The target was a DUF427 domain-containing protein from Mesorhizobium: MQASGAISRHHAGSRHHAGQLAIEPFAGTVTVRFSDAIVAATERAKVLREEGHEPVFYIPFEDIYFDLFEKTNTTSESPPKGTASYWRVHAVGSSADDFMWAYETPDTAARAIARHGAFDPQKARIDVEPAEDKRHTPHVTE

The starting design was a 65-residue minibinder: SEYSRAKREYARLLRSAGEFLLEFGVTEESRETIAEFKERIARQQQRVKEAREEFERRGGKRNKQ

Structure prediction before any mutation:
Amino acid sequence: MQASGAISRHHAGSRHHAGQLAIEPFAGTVTVRFSDAIVAATERAKVLREEGHEPVFYIPFEDIYFDLFEKTNTTSESPPKGTASYWRVHAVGSSADDFMWAYETPDTAARAIARHGAFDPQKARIDVEPAEDKRHTPHVTE
Amino acid sequence: SEYSRAKREYARLLRSAGEFLLEFGVTEESRETIAEFKERIARQQQRVKEAREEFERRGGKRNKQ
Repeated sequence: MQASGAISRHHAGSRHHAGQLAIEPFAGTVTVRFSDAIVAATERAKVLREEGHEPVFYIPFEDIYFDLFEKTNTTSESPPKGTASYWRVHAVGSSADDFMWAYETPDTAARAIARHGAFDPQKARIDVEPAEDKRHTPHVTE
Repeated sequence: SEYSRAKREYARLLRSAGEFLLEFGVTEESRETIAEFKERIARQQQRVKEAREEFERRGGKRNKQ
């Protein structure tokens, strides 16, 4: 018999693909709430795309309100990214385990998200607002 | 919208506080300024909350002409 939490879709299906990672800056605002508190907010997020997975937003540590967070002893392994560390979040009257994770010493493929945190979408309310930024593409013909 | 603007202002406030901490750290000299940032963050949290509630109250009003 398998424990349901241990056999989440995150573990079962996602690791059979030798995934290529794409990490790109996101133009826009990303806001993360726990309950009614904004615990992170940034205009400098990065998006990690991995084949077969939903995109994951990574927020620079300096844009995370770490006063509300407590690092725990929970870790996980996620090739090709490395070892994730986990944080608990606290707000008035509430807390949630494994709310945020980060790869503090990421493997080479994920080095662009060093010093960035990601948030569990089942526990966090993640509000994503793309920038209204229409770049003029110069018609450069040589 | 007011809600979108309040969120962007909060993000910029967090970045300012983070940049201050990166530059100056937590010391006796910076303690008062850090406390001021924490107060500003708390006030802006409340403003975002109020703006969100107003936005939700007006949810259908964006469709009228």

The binder laid two helices across the site. Helix 1 ran from the target's acidic strand residues D127 and E129, over its small A40, A41 and T42, to its D63 and Y65. Helix 2 met the target's D67, Y65, I38, D36 and R33. All structures and outcomes here were computed, and no binding was measured. Each variant was compared with the reference, the best design up to that point.

## K64I

K64I gave a better predicted binder and was carried forward. Position 64, in the binder's C-terminal loop, made no lasting contact with the target as either lysine or isoleucine, so the contacts did not explain the gain.

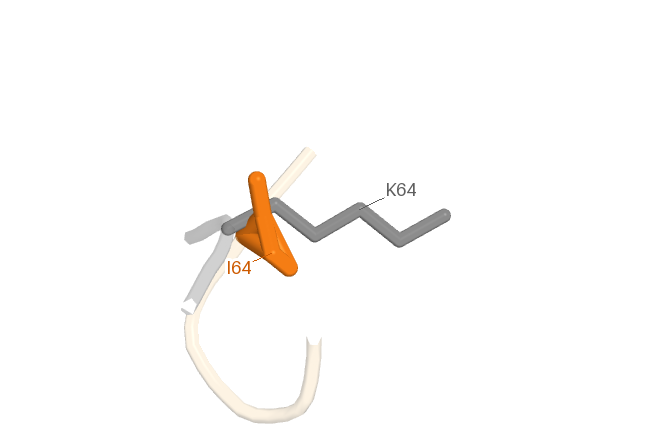
K64I, with the old side chain gray and the new one orange; target residues, blue in the close-ups, were too distant to draw here. These views use one predicted model apiece and draw its polar contacts as dashes; a bond that most other predictions lack is treated as absent in the text.

## A11E

What A11E produced was much weaker predicted binding. In the reference, this helix 1 alanine rested against target A41 and T42; with glutamate, the binder could not be placed reliably. A spot suited to a methyl group probably had no room for a longer, charged side chain. Alanine stayed.

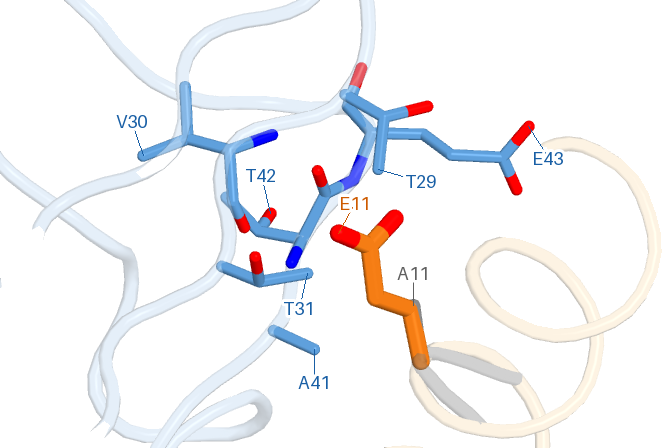
A11E laid onto the reference pose, with target T31, A41, T42 and E43.

## A17Y

Modelling A17Y suggested much better binding, and this variant became the reference. The alanine on helix 1 had made no persistent contact. Tyrosine reached target Y65 and D67, packing against both and hydrogen-bonding to D67. It probably extended the interface by offering a ring to the aromatic neighbour and a hydroxyl to the acidic one.

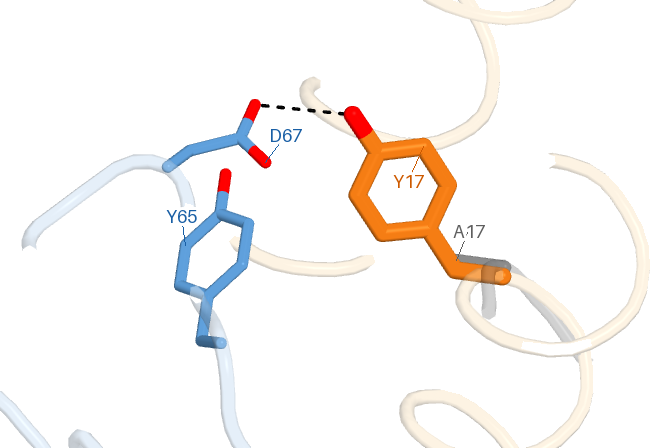
A17Y with target Y65 and D67.

## K7H

With K7H, predicted binding appeared greatly diminished. The lysine on helix 1 had lain against target T31 and formed salt bridges with target D127 and E129, whereas the histidine variant had no dependable pose. Histidine is shorter and mostly uncharged at neutral pH, so it probably lacked both the reach and the charge for this acidic patch. Lysine was retained.

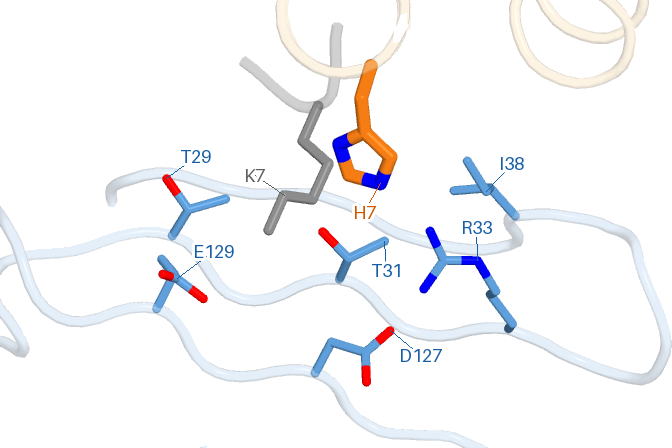
K7H with target T31, D127 and E129.

## L14F/R15H/K49Y

The L14F/R15H/K49Y variant was dropped, with far worse predicted binding. On helix 1, L14 had nestled among target A40, A41, D63 and Y65, while R15 lay against target R44 and paired with target D63. On helix 2, K49 had formed a salt bridge with target D36.

The binder shifted: F14 traded target A41 for I38 and V39, H15 moved onto target I38, and Y49 found no stable partner. The salt bridge from binder K7 to target D127 also went. A bulky ring and the loss of positive charges could each have contributed.

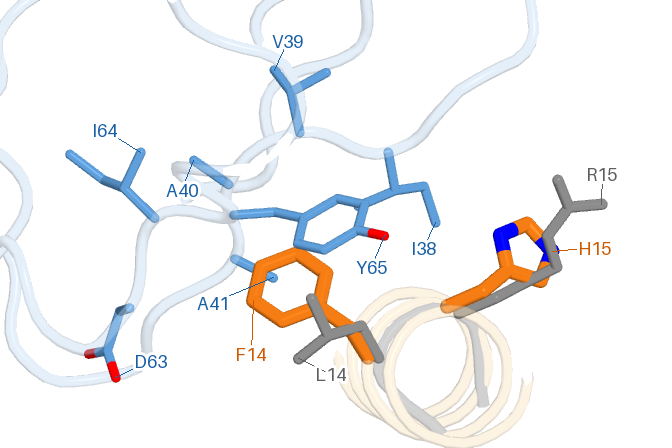
L14F and R15H, with the reference binder laid onto the variant's pose, beside target I38, V39, A40, D63 and Y65.

## L14M/K49R/R52W

L14M/K49R/R52W gave a far worse predicted binder and was discarded. It altered the leucine in the middle of the interface, the lysine paired with target D36 and the helix 2 arginine lying against target R33. Although methionine preserves hydrophobicity and arginine preserves charge, no trustworthy pose emerged, and the loss could not be assigned to one replacement.

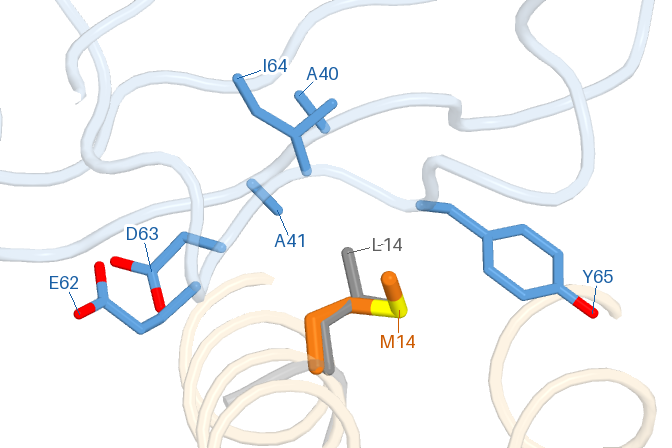
L14M with target A40, A41, D63 and Y65.

## L14S

L14S produced much weaker predicted binding, so leucine stayed. Where leucine had packed against target A40, A41, D63 and Y65, serine only grazed target E62 and D63. Binder K49 also lost its salt bridge to target D36. This variant isolated position 14, and suggested that a small polar side chain could not supply the nonpolar bulk needed between the target's alanines and tyrosine.

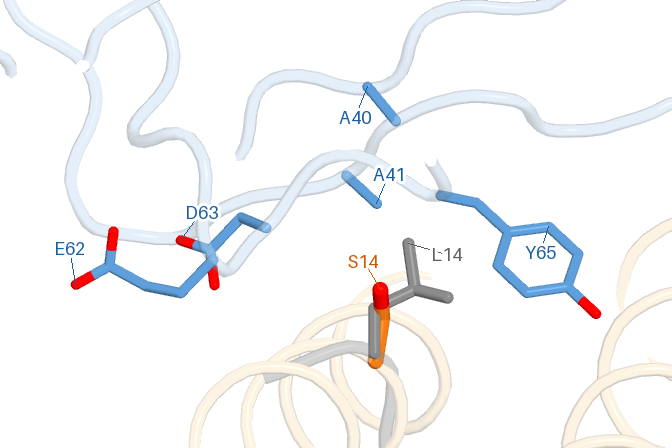
L14S with target A40, A41, E62, D63 and Y65.

## Y3E/K38R/Q45N

The prediction for Y3E/K38R/Q45N suggested poorer binding, and the reference stood. Near the start of helix 1, Y3 had hydrogen-bonded to target D127; glutamate, which an aspartate would tend to repel, held no contact. On helix 2, R38 preserved the salt bridge to target D67. N45 kept the hydrogen bond to the backbone of target I38 but lost glutamine's packing against target A37 and I38. Binder Y10 also came away from target A41. Any of these losses might have mattered.

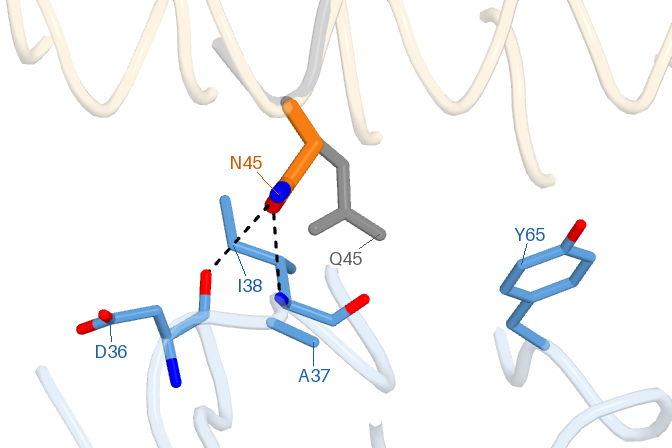
Q45N with target D36, A37, I38 and Y65.

## R52W

In the presence of R52W, modelled binding appeared diminished, and arginine was kept. It had packed against target R33 despite their like charges. Tryptophan made no lasting contact, and the salt bridge between binder K49 and target D36 disappeared. Removing an apparent repulsion seemed to cost more in local contacts than it returned.

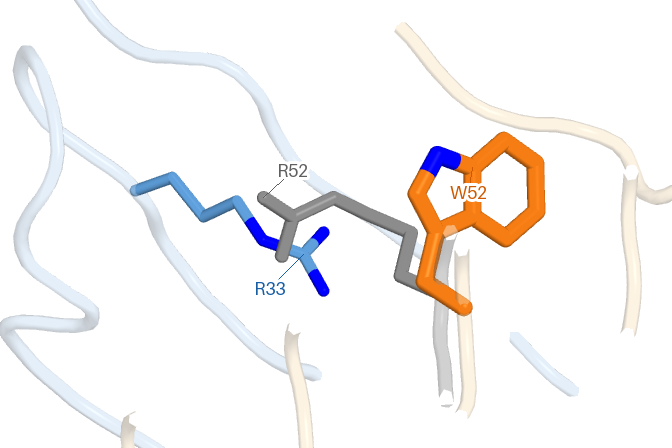
R52W with target R33.

## S4A/Y10L/V48L

The S4A/Y10L/V48L variant brought no real gain or loss in predicted binding and was not adopted. Alanine gave up the serine's hydrogen bond to target E129. L10 still packed against target I38, but lacked the tyrosine's hydrogen bond to that residue's backbone and its contact with target A41. On helix 2, L48 met target I38 as valine had. Nonpolar cover for that isoleucine may have mattered more than the hydrogen bonds, though opposing effects could have cancelled.

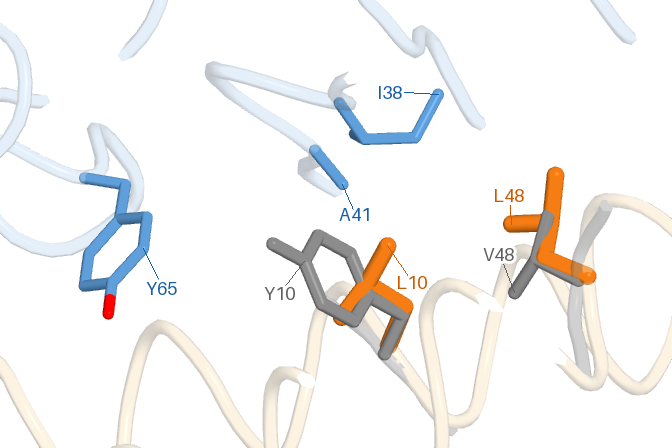
Y10L and V48L with target I38, A41 and Y65.

## L14V/R15Q/Q45R

L14V/R15Q/Q45R made a far worse predicted binder, docked in a different pose, and was set aside. Of the leucine's partners, the shorter V14 retained only target Y65. Position 15 left target R44 and D63 for A37 and I38, while position 45 moved its hydrogen bond from the backbone of target I38 to that of target E62. With the interface so rearranged, the individual effects could not be separated.

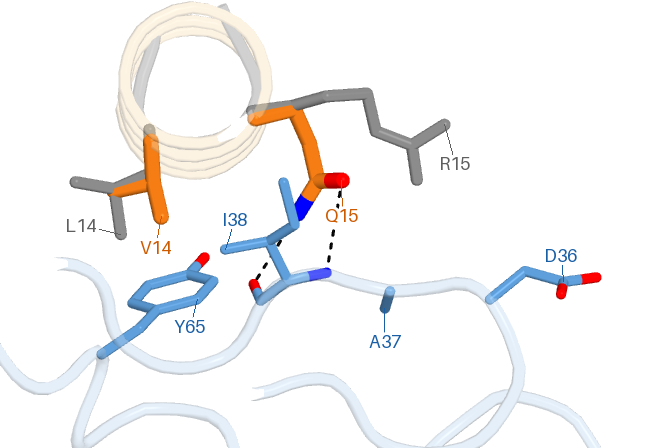
L14V and R15Q, with the reference binder laid onto the variant's pose, beside target D36, A37, I38 and Y65.

## I41M

What I41M produced was essentially unaltered predicted binding. Methionine on helix 2 packed against target Y65 as isoleucine had, suggesting that a flexible nonpolar chain could do the same job. Other contacts adjusted at no evident net cost: binder L14, for example, gained target I64 and lost target A41. The reference kept isoleucine.

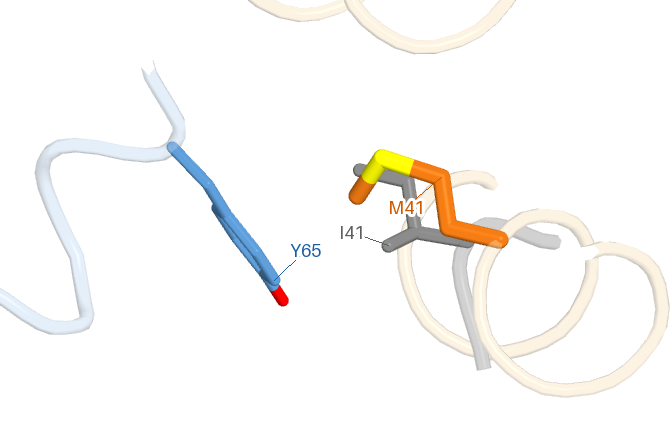
I41M with target Y65.

## S4G/K7Y/K38N

Modelling S4G/K7Y/K38N suggested far poorer binding, with no reliable placement of the binder, and the variant was rejected. The replacements removed the hydroxyl that bonded to target E129, the charge that paired with target D127 and E129, and the charge that paired with target D67. Glycine also tends to destabilize helices. The result agreed with K7H, without isolating position 7.

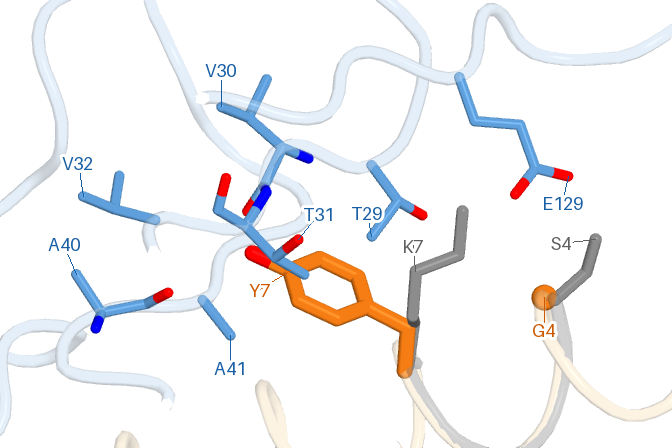
K7Y and S4G laid onto the reference pose, with target T29, T31 and E129.

## I41Y

With I41Y, predicted binding appeared sharply reduced, and isoleucine stayed. The new tyrosine still lay against target Y65, but binder Y17 lost its packing against target D67. Since methionine had been tolerated here, a plausible reading was that the large, rigid ring crowded a patch already occupied by Y17.

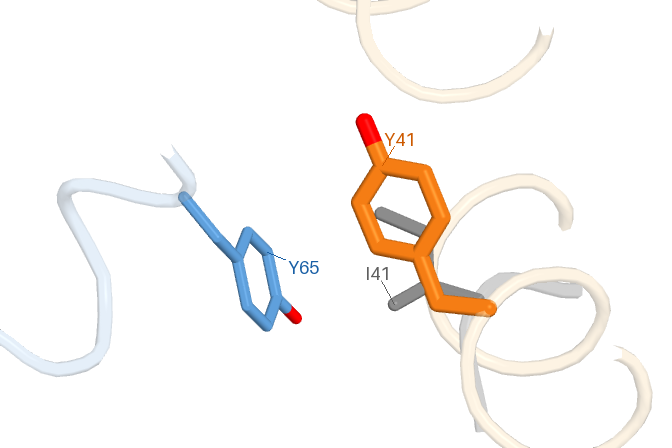
I41Y with target Y65.

## L14Y/L22V/I41R

The L14Y/L22V/I41R variant was dropped: it was predicted to bind far worse and had no credible pose. Binder L22, on helix 1, had only brushed target E62 and R115, whereas L14 and I41 had both packed against target Y65. Placing a larger ring and a charge at those two nonpolar positions was a likely cause, though this variant could not establish it.

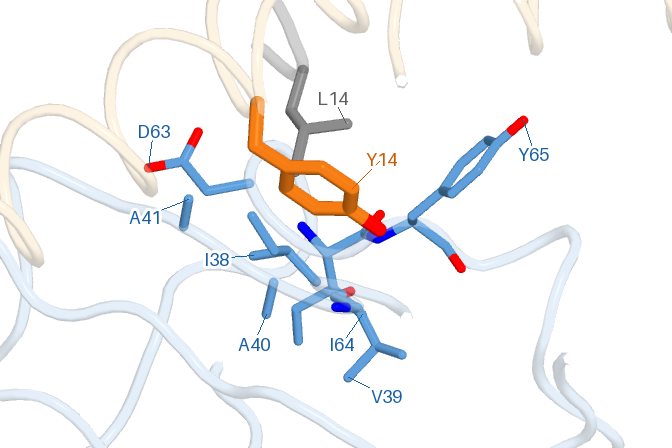
L14Y laid onto the reference pose, with target A40, A41, D63 and Y65.

## Y10L/K38R/R62P

Y10L/K38R/R62P gave a better predicted binder and became the reference. L10 kept the packing against target I38 and A41 without tyrosine's hydrogen bond, and R38 maintained the salt bridge to target D67. In the C-terminal loop, R62 had had no regular partner, and proline only skimmed target D127.

The residues beyond it, however, now engaged. Binder N63 formed a backbone-to-backbone hydrogen bond with target V128, binder I64 packed against target D127, and binder Q65 against target F57. Proline restricts the backbone and may have steered the tail alongside the target strand, but the gain belonged to the three replacements together.

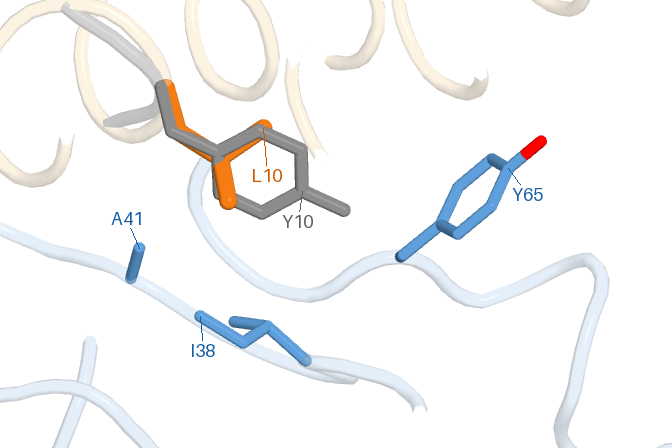
Y10L with target I38, A41 and Y65.

## S4Q/Y17F/I41M

S4Q/Y17F/I41M produced much weaker predicted binding and was not kept. Q4 touched target E129 without serine's hydrogen bond. F17 and M41 both packed against target Y65, but phenylalanine, lacking the hydroxyl, lost the hydrogen bond and packing with target D67. Binder Y3, R8 and L10 lost contacts too. Because I41M alone had been neutral in an earlier reference, suspicion fell on the other two replacements or on the combination.

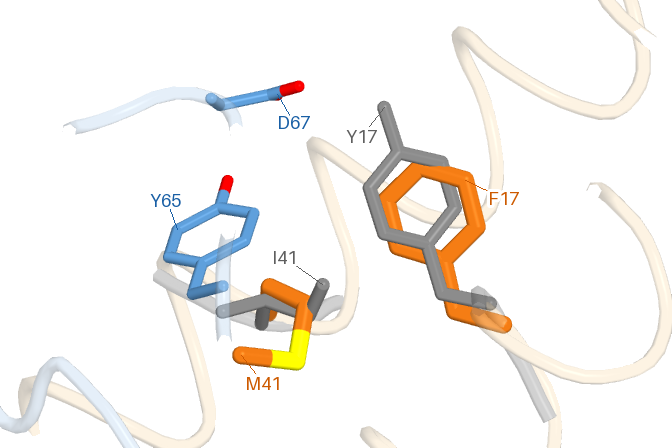
Y17F and I41M with target Y65 and D67.

## Q45N/N63R/I64S

The prediction for Q45N/N63R/I64S suggested roughly unchanged binding, so the reference remained. N45 kept the packing and backbone hydrogen bond with target I38 and also met target A37. R63 preserved the backbone pairing with target V128 and added packing against target V128 and P130. S64 gave up isoleucine's contact with target D127 and only grazed target R125 and I126. A tail held through its backbone may tolerate different side chains, or gains and losses may have balanced.

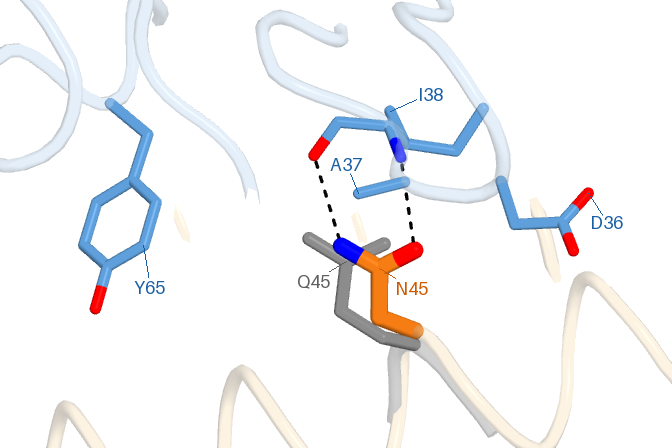
Q45N with target D36, A37, I38 and Y65.

## The design and its interface

The best design overall carried Y10L/A17Y/K38R/R62P/I64 on the starting scaffold, the last from K64I, and was predicted to bind far better than the start.

Its sequence was: SEYSRAKRELARLLRSYGEFLLEFGVTEESRETIAEFRERIARQQQRVKEAREEFERRGGKPNIQ

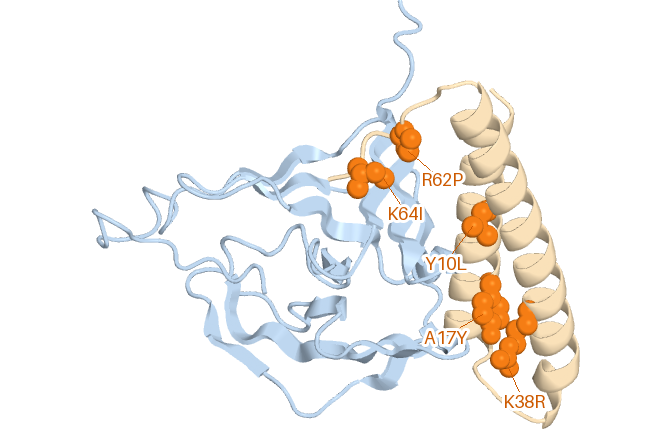
The whole final complex, with the target pale blue, the binder pale orange and side chains that differ from the start as orange spheres.

The predictions favored an interface carried mainly by helix 1: lysine at position 7 for target D127 and E129, a small alanine at 11 against target A41 and T42, leucine at 14 among target A40, A41, D63 and Y65, and tyrosine at 17 for target Y65 and D67.

On helix 2, they favored isoleucine or methionine at 41 against target Y65, and arginine over tryptophan at 52. Less direct evidence, from combined replacements, supported a positive charge at 38 for target D67, nonpolar packing from 10 and 48 around target I38, an amide at 45 for that residue's backbone, and a tail paired with the target strand at I126 and V128.

The choices to avoid, by the same predictions, were removing the charge at binder position 7, putting a long acidic side chain at 11 and placing an aromatic ring at 41. Leucine at 14 was best left alone: every variant that replaced it, singly or in combination, was predicted to bind far worse.